The binder covered a surface of the integrase DNA-binding domain-containing protein from Roseomonas mucosa where a strand with an accessible backbone lay beside helices bearing both hydrophobic and charged side chains. All structures and binding effects described here were predicted, and none were measured.

Target sequence: MKVRALLAKGEAKRTSDGGNLYLVVTGPETGNWALRYMREGKAREMGLGAAVLDGRGAGLTLAEARDEAARLVRILRDGGDPLAVWIGME

Starting binder, a 122-residue nanobody: QVQLQESGGGSVQAGGSLTLSCAASGYTGSLVIMGWFRQAPGKENEGVAAIESSDGSTTYADSVKGRFTISRDNAKDTVYLRMNSLKPEDTAIYYCASSTSFRRSRGGIDYWGQGTQVTVSS

Residues are numbered sequentially along each chain, without an antibody numbering scheme. Initially, binder I33, F37, A50, S99 and I109 gathered around target W86, while CDR2 hydrogen-bonded to the strand at target R44, E45 and G47.

## Round 1: T28I/S30L/S105F

By the model's reckoning, T28I/S30L/S105F bound about as well as the starting design, which was retained. None of the original side chains had a steady target contact. Afterward, L30 in CDR1 only grazed target N32, while I28 and F105 remained unengaged, so the added hydrophobic surface apparently found little to cover. Binder R104 also ceased to sit near the like charge of target R71.

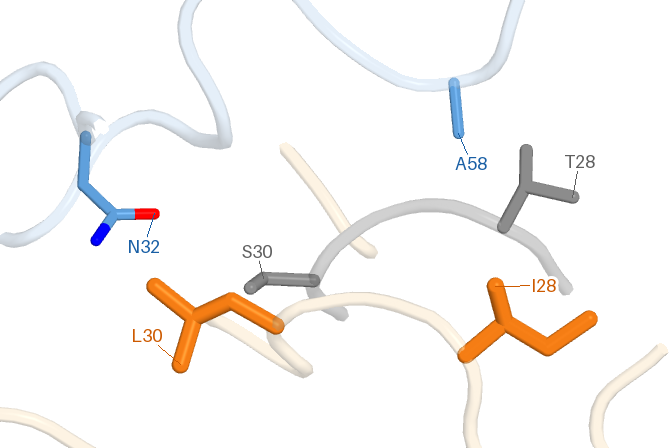
S30L and T28I near target N32 and A58, with old side chains in gray, new ones in orange and target residues in blue. These views use one predicted model apiece and draw its polar contacts as dashes; the text counts only contacts that most of the models share.

## Round 2: I51F

Predicted affinity for I51F was essentially unaltered, and the replacement was dropped. In CDR2, I51 had only brushed target L83, and the larger phenylalanine made no lasting contact.

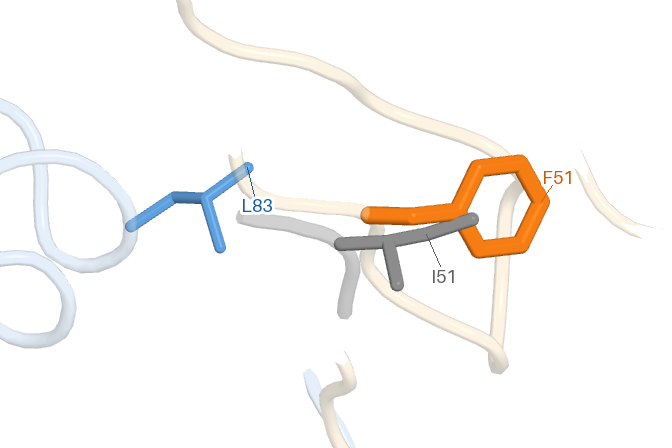
I51F with target L83.

## Round 3: E52F

With E52F, modelled binding was about the same, so glutamate stayed. This CDR2 position exchanged a hydrogen bond to the backbone of target G47 for contact with target M46 and L83. The hydrophobic gain may have roughly offset the polar loss.

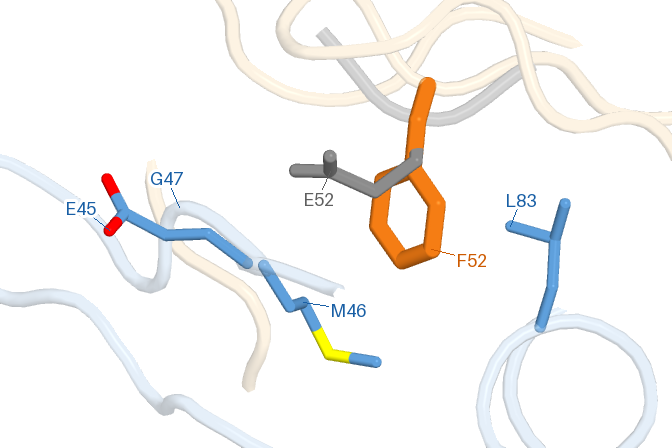
E52F with target E45, M46, G47 and L83.

## Round 4: R104V

R104V in CDR3 was predicted to favor binding, and gave the best design so far. The arginine had placed its positive charge near target R71. Valine instead nestled against target R71, L72 and I75, while its backbone hydrogen-bonded to target E68. Because the charge pairing had also vanished in round 1 without benefit, the new fit against the helix probably mattered beyond any relief of repulsion.

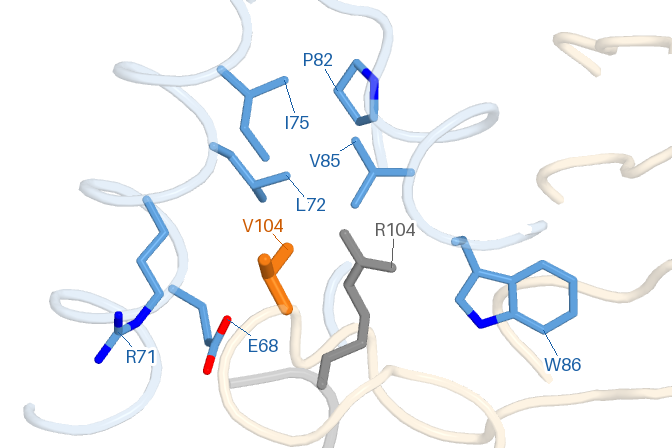
R104V with target E68, R71, L72, I75 and W86.

## Round 5: I33L

I33L made computed binding stronger and was carried forward. Isoleucine in CDR1 had touched target L83 and W86, whereas leucine kept only W86. Binder A50 picked up target L83 and binder T59 reached target A84, but other contacts disappeared, including the hydrogen bond from binder D55 to the target E45 backbone. These mixed changes did not clearly explain the gain.

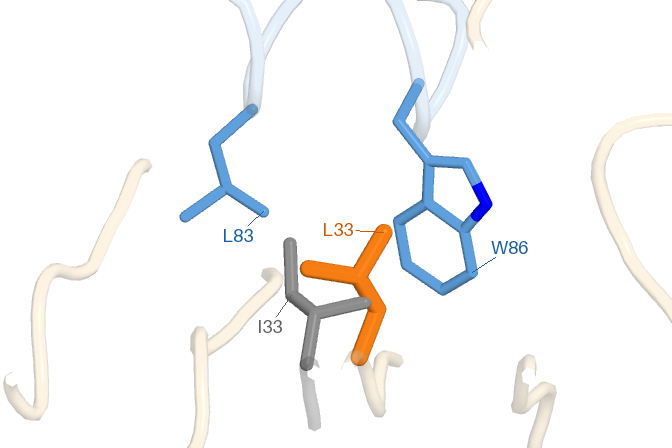
I33L with target L83 and W86.

## Round 6: L33Q

The model rated L33Q a stronger binder than the best design so far, and it took over. Glutamine preserved leucine's contact with target W86, reached target M46 and hydrogen-bonded to the backbone of target G47. Binder D55 also regained its bond to target E45. A long side chain with an amide tip seemed well suited to a spot where hydrophobic residues bordered exposed backbone.

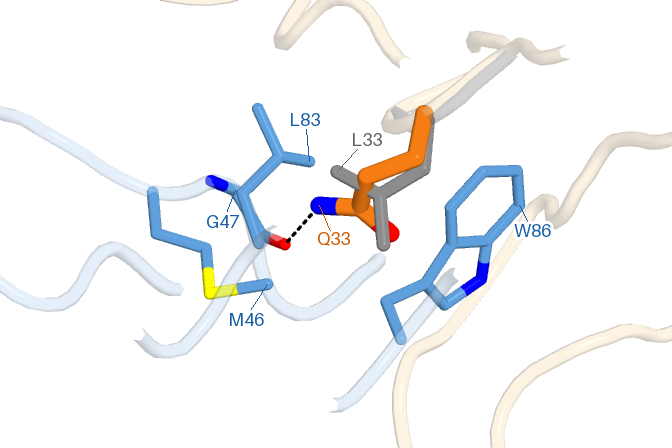
L33Q with target M46, G47, L83 and W86, the old binder laid onto the new pose.

## Round 7: S57T

Predicted affinity for S57T was compromised, so serine stayed in this CDR2 position. Threonine still rested against target R44 but lacked serine's hydrogen bond to it. Nearby, binder S54 switched its hydrogen bond from the backbone of target G47 to that of E45, and binder E52 left target L83. The extra methyl group may have unsettled the loop.

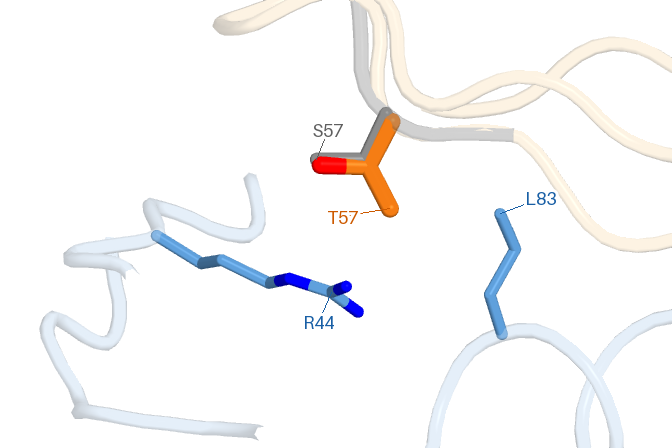
S57T with target R44 and L83.

## Round 8: Q33S

With Q33S, modelled binding suffered greatly, and glutamine was kept. Serine still touched target W86 but lost both target M46 and the hydrogen bond to target G47. Polarity alone evidently did not suffice, probably because serine was too short to reach the strand.

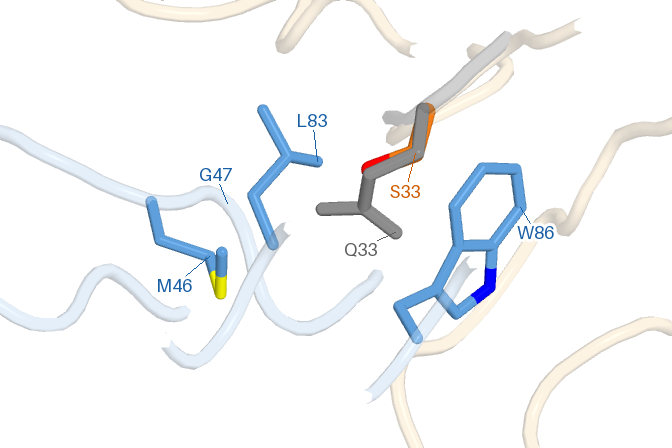
Q33S with target M46, G47, L83 and W86.

## Round 9: S98M

S98M in CDR3 had a roughly neutral influence on predicted binding and was set aside. Like serine, methionine only skimmed target W86. Binder L31 gained contacts with target V24, N32 and G47, while binder V32 and S54 lost their hold on the strand, perhaps an even trade.

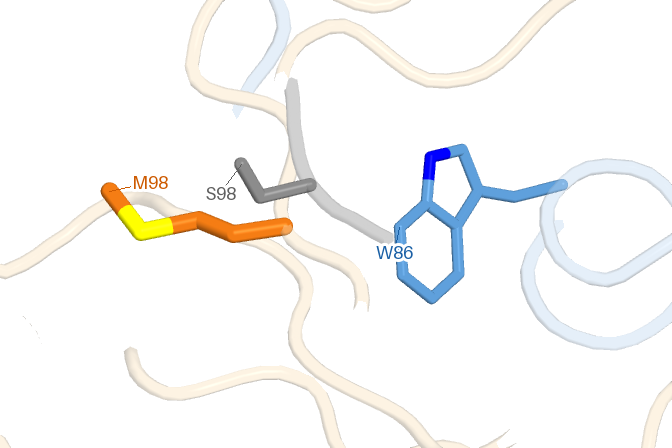
S98M with target W86.

## Round 10: S54M/S105N/I109P

S54M/S105N/I109P made computed binding stronger, and all three replacements were carried forward. In CDR2, M54 lay against target E45 and G47, giving up serine's hydrogen bond to the G47 backbone. In CDR3, N105 lost the bond that serine had by then formed with target E68, and P109 maintained isoleucine's contact with target W86. Methionine may have covered the strand better, or proline stiffened the loop, but neither was tested alone.

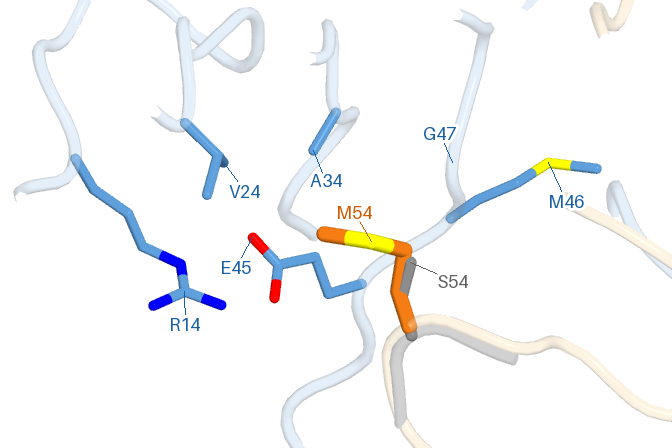
S54M with target R14, V24, A34, E45, M46 and G47.

## Round 11: Q33L/D55G/S101V

By the model's reckoning, Q33L/D55G/S101V was a weaker binder than the best design so far, and it was discarded. L33 kept target W86 but lost M46 and the G47 hydrogen bond. G55 bonded to target E45 backbone to backbone, without aspartate's additional side-chain contact. In CDR3, V101 traded a hydrogen bond to the target A58 backbone for contact with target G59 and L60. Round 6 made the loss of glutamine a plausible contributor.

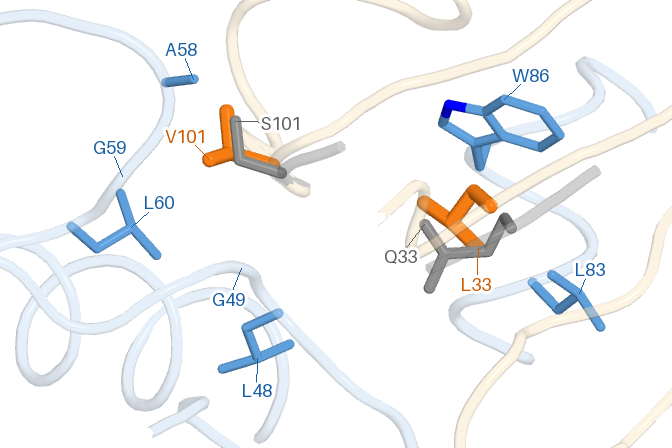
S101V and Q33L with target A58, G59, L60, L83 and W86.

## Round 12: T59P

Predicted affinity for T59P was severely compromised, so threonine remained. Proline preserved this CDR2 position's contact with target L83 and added A84. However, binder Q33 lost target M46, and binder D55 lost target E45. Proline restricts the backbone and lacks an amide hydrogen, so it may have distorted CDR2 and displaced its neighbors.

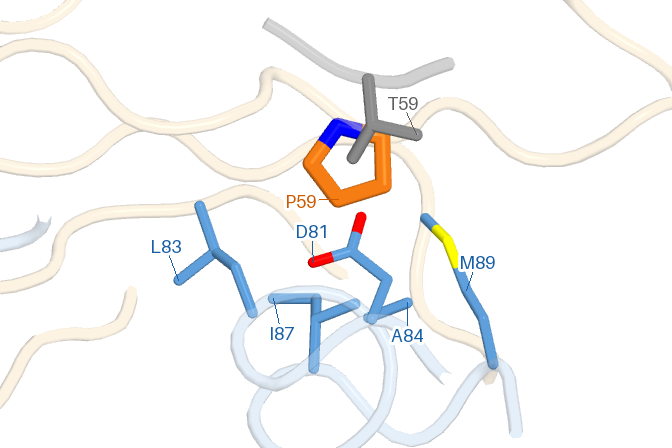
T59P with target D81, L83, A84, I87 and M89.

## Round 13: S101V

With S101V alone, modelled binding was largely unaffected, and serine was retained. Valine again exchanged the bond to target A58 for contact with target G59 and L60, while binder R103 lost its bond to the G59 backbone. This suggested that the decline in round 11 involved Q33L, D55G or both.

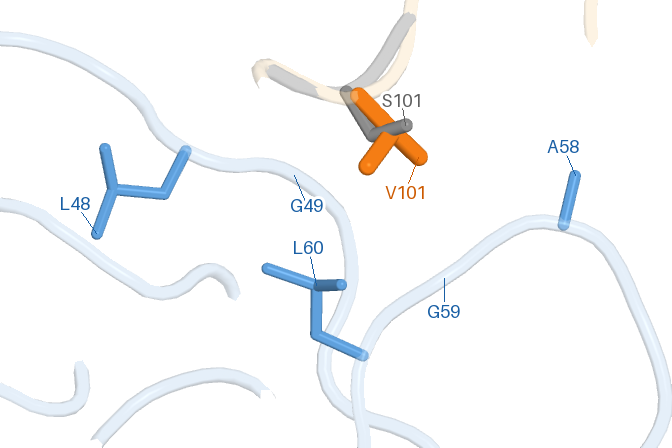
S101V with target L48, G49, A58, G59 and L60.

## Round 14: S57N/T58S/R103K

S57N/T58S/R103K was predicted to strongly disfavor binding and was not kept. Binder S57 by then only leaned on target R44, and asparagine added a hydrogen bond. S58, like threonine, scarcely reached target L83. In CDR3, R103 had formed a salt bridge with target E64, bonded to the target G59 backbone and touched target E68, whereas lysine merely contacted target L60. Binder V104 also lost target R71. Losing arginine's branched, multiply bonding head was the likeliest cause, though it was not isolated.

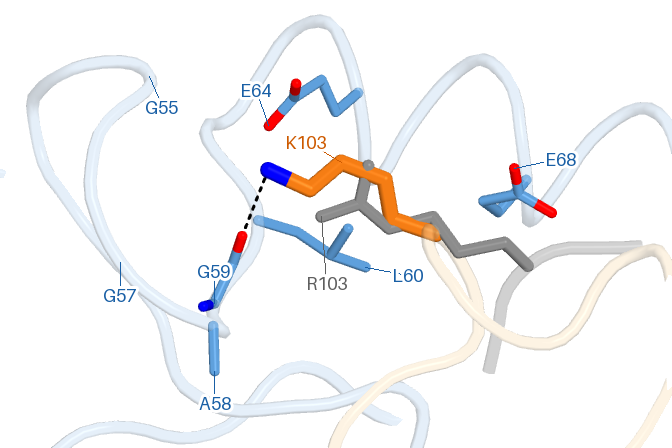
R103K with target A58, G59, L60, E64 and E68.

## Round 15: D55E/S98P/P109N

D55E/S98P/P109N made computed binding much weaker and was dropped. The binder shifted on the target. E55 touched target A43 in place of aspartate's bond to E45, P98 remained marginal to target W86, and N109 gave up proline's contact with that tryptophan. Binder E52 and M54 also slipped off target G47. No single replacement could be assigned the blame.

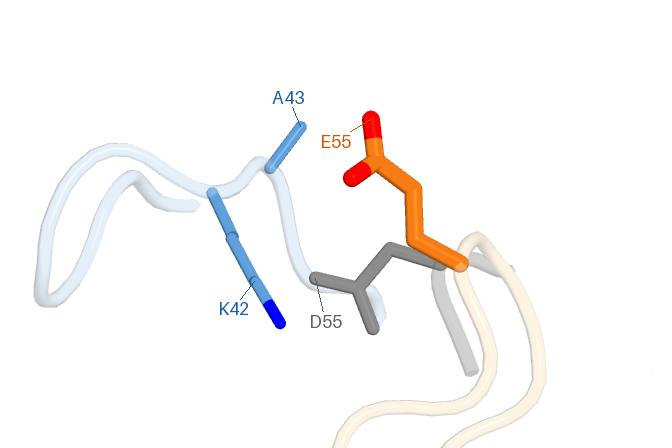
D55E with target K42 and A43, the old binder laid onto the new pose.

## Round 16: P109W

The model rated P109W a far weaker binder than the best design so far, so proline stayed. Where proline had rested on target W86, tryptophan bonded to its backbone and touched target I87. Yet binder Q33 lost target M46 and G47, and binder A50 lost target L83. The bulky ring probably disturbed the center of the interface.

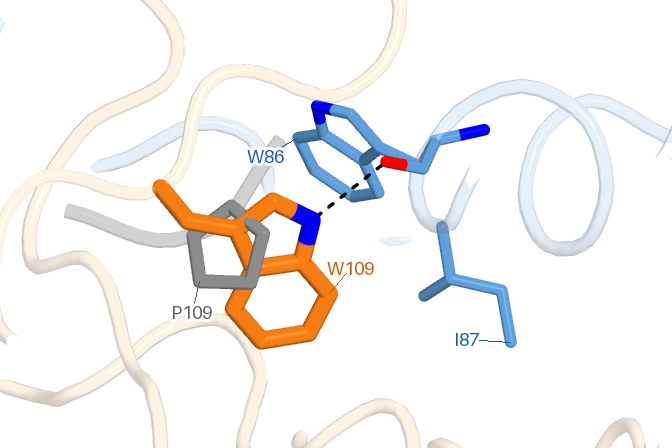
P109W with target W86 and I87.

## The final design

The best design overall came from round 10 and carried I33Q/S54M/R104V/S105N/I109P. It was predicted to bind far better than the start, with a confidently modelled interface.

Final sequence: QVQLQESGGGSVQAGGSLTLSCAASGYTGSLVQMGWFRQAPGKENEGVAAIESMDGSTTYADSVKGRFTISRDNAKDTVYLRMNSLKPEDTAIYYCASSTSFRVNRGGPDYWGQGTQVTVSS

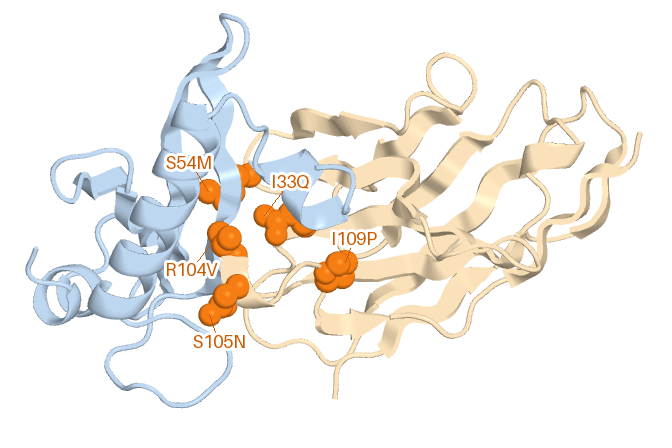
The final complex, with the target in pale blue, the binder in pale orange and side chains that differ from the start as orange spheres.

## What this target wanted

The predictions favored a binder that enclosed target W86 while holding the neighboring strand. Binder position 33 did best with glutamine, long enough to touch target W86 and M46 and able to bond to the G47 backbone. Position 104 favored a compact hydrophobic residue against target R71, L72 and I75. Binder A50, S99, F102 and P109 completed the surroundings of target W86, and F37 covered target I87.

Along the strand, the favored design used binder E52 and D55 for hydrogen bonds to the backbone, with M54 and a small S57 alongside. Arginine at binder position 103 paired with target E64, although evidence for keeping it came only from a combined replacement.

The predictions argued against serine at binder position 33, threonine at 57, proline at 59 and tryptophan at 109. Larger hydrophobic residues at positions with little target contact brought no clear gain, and new contacts did not pay when the hold on the strand loosened.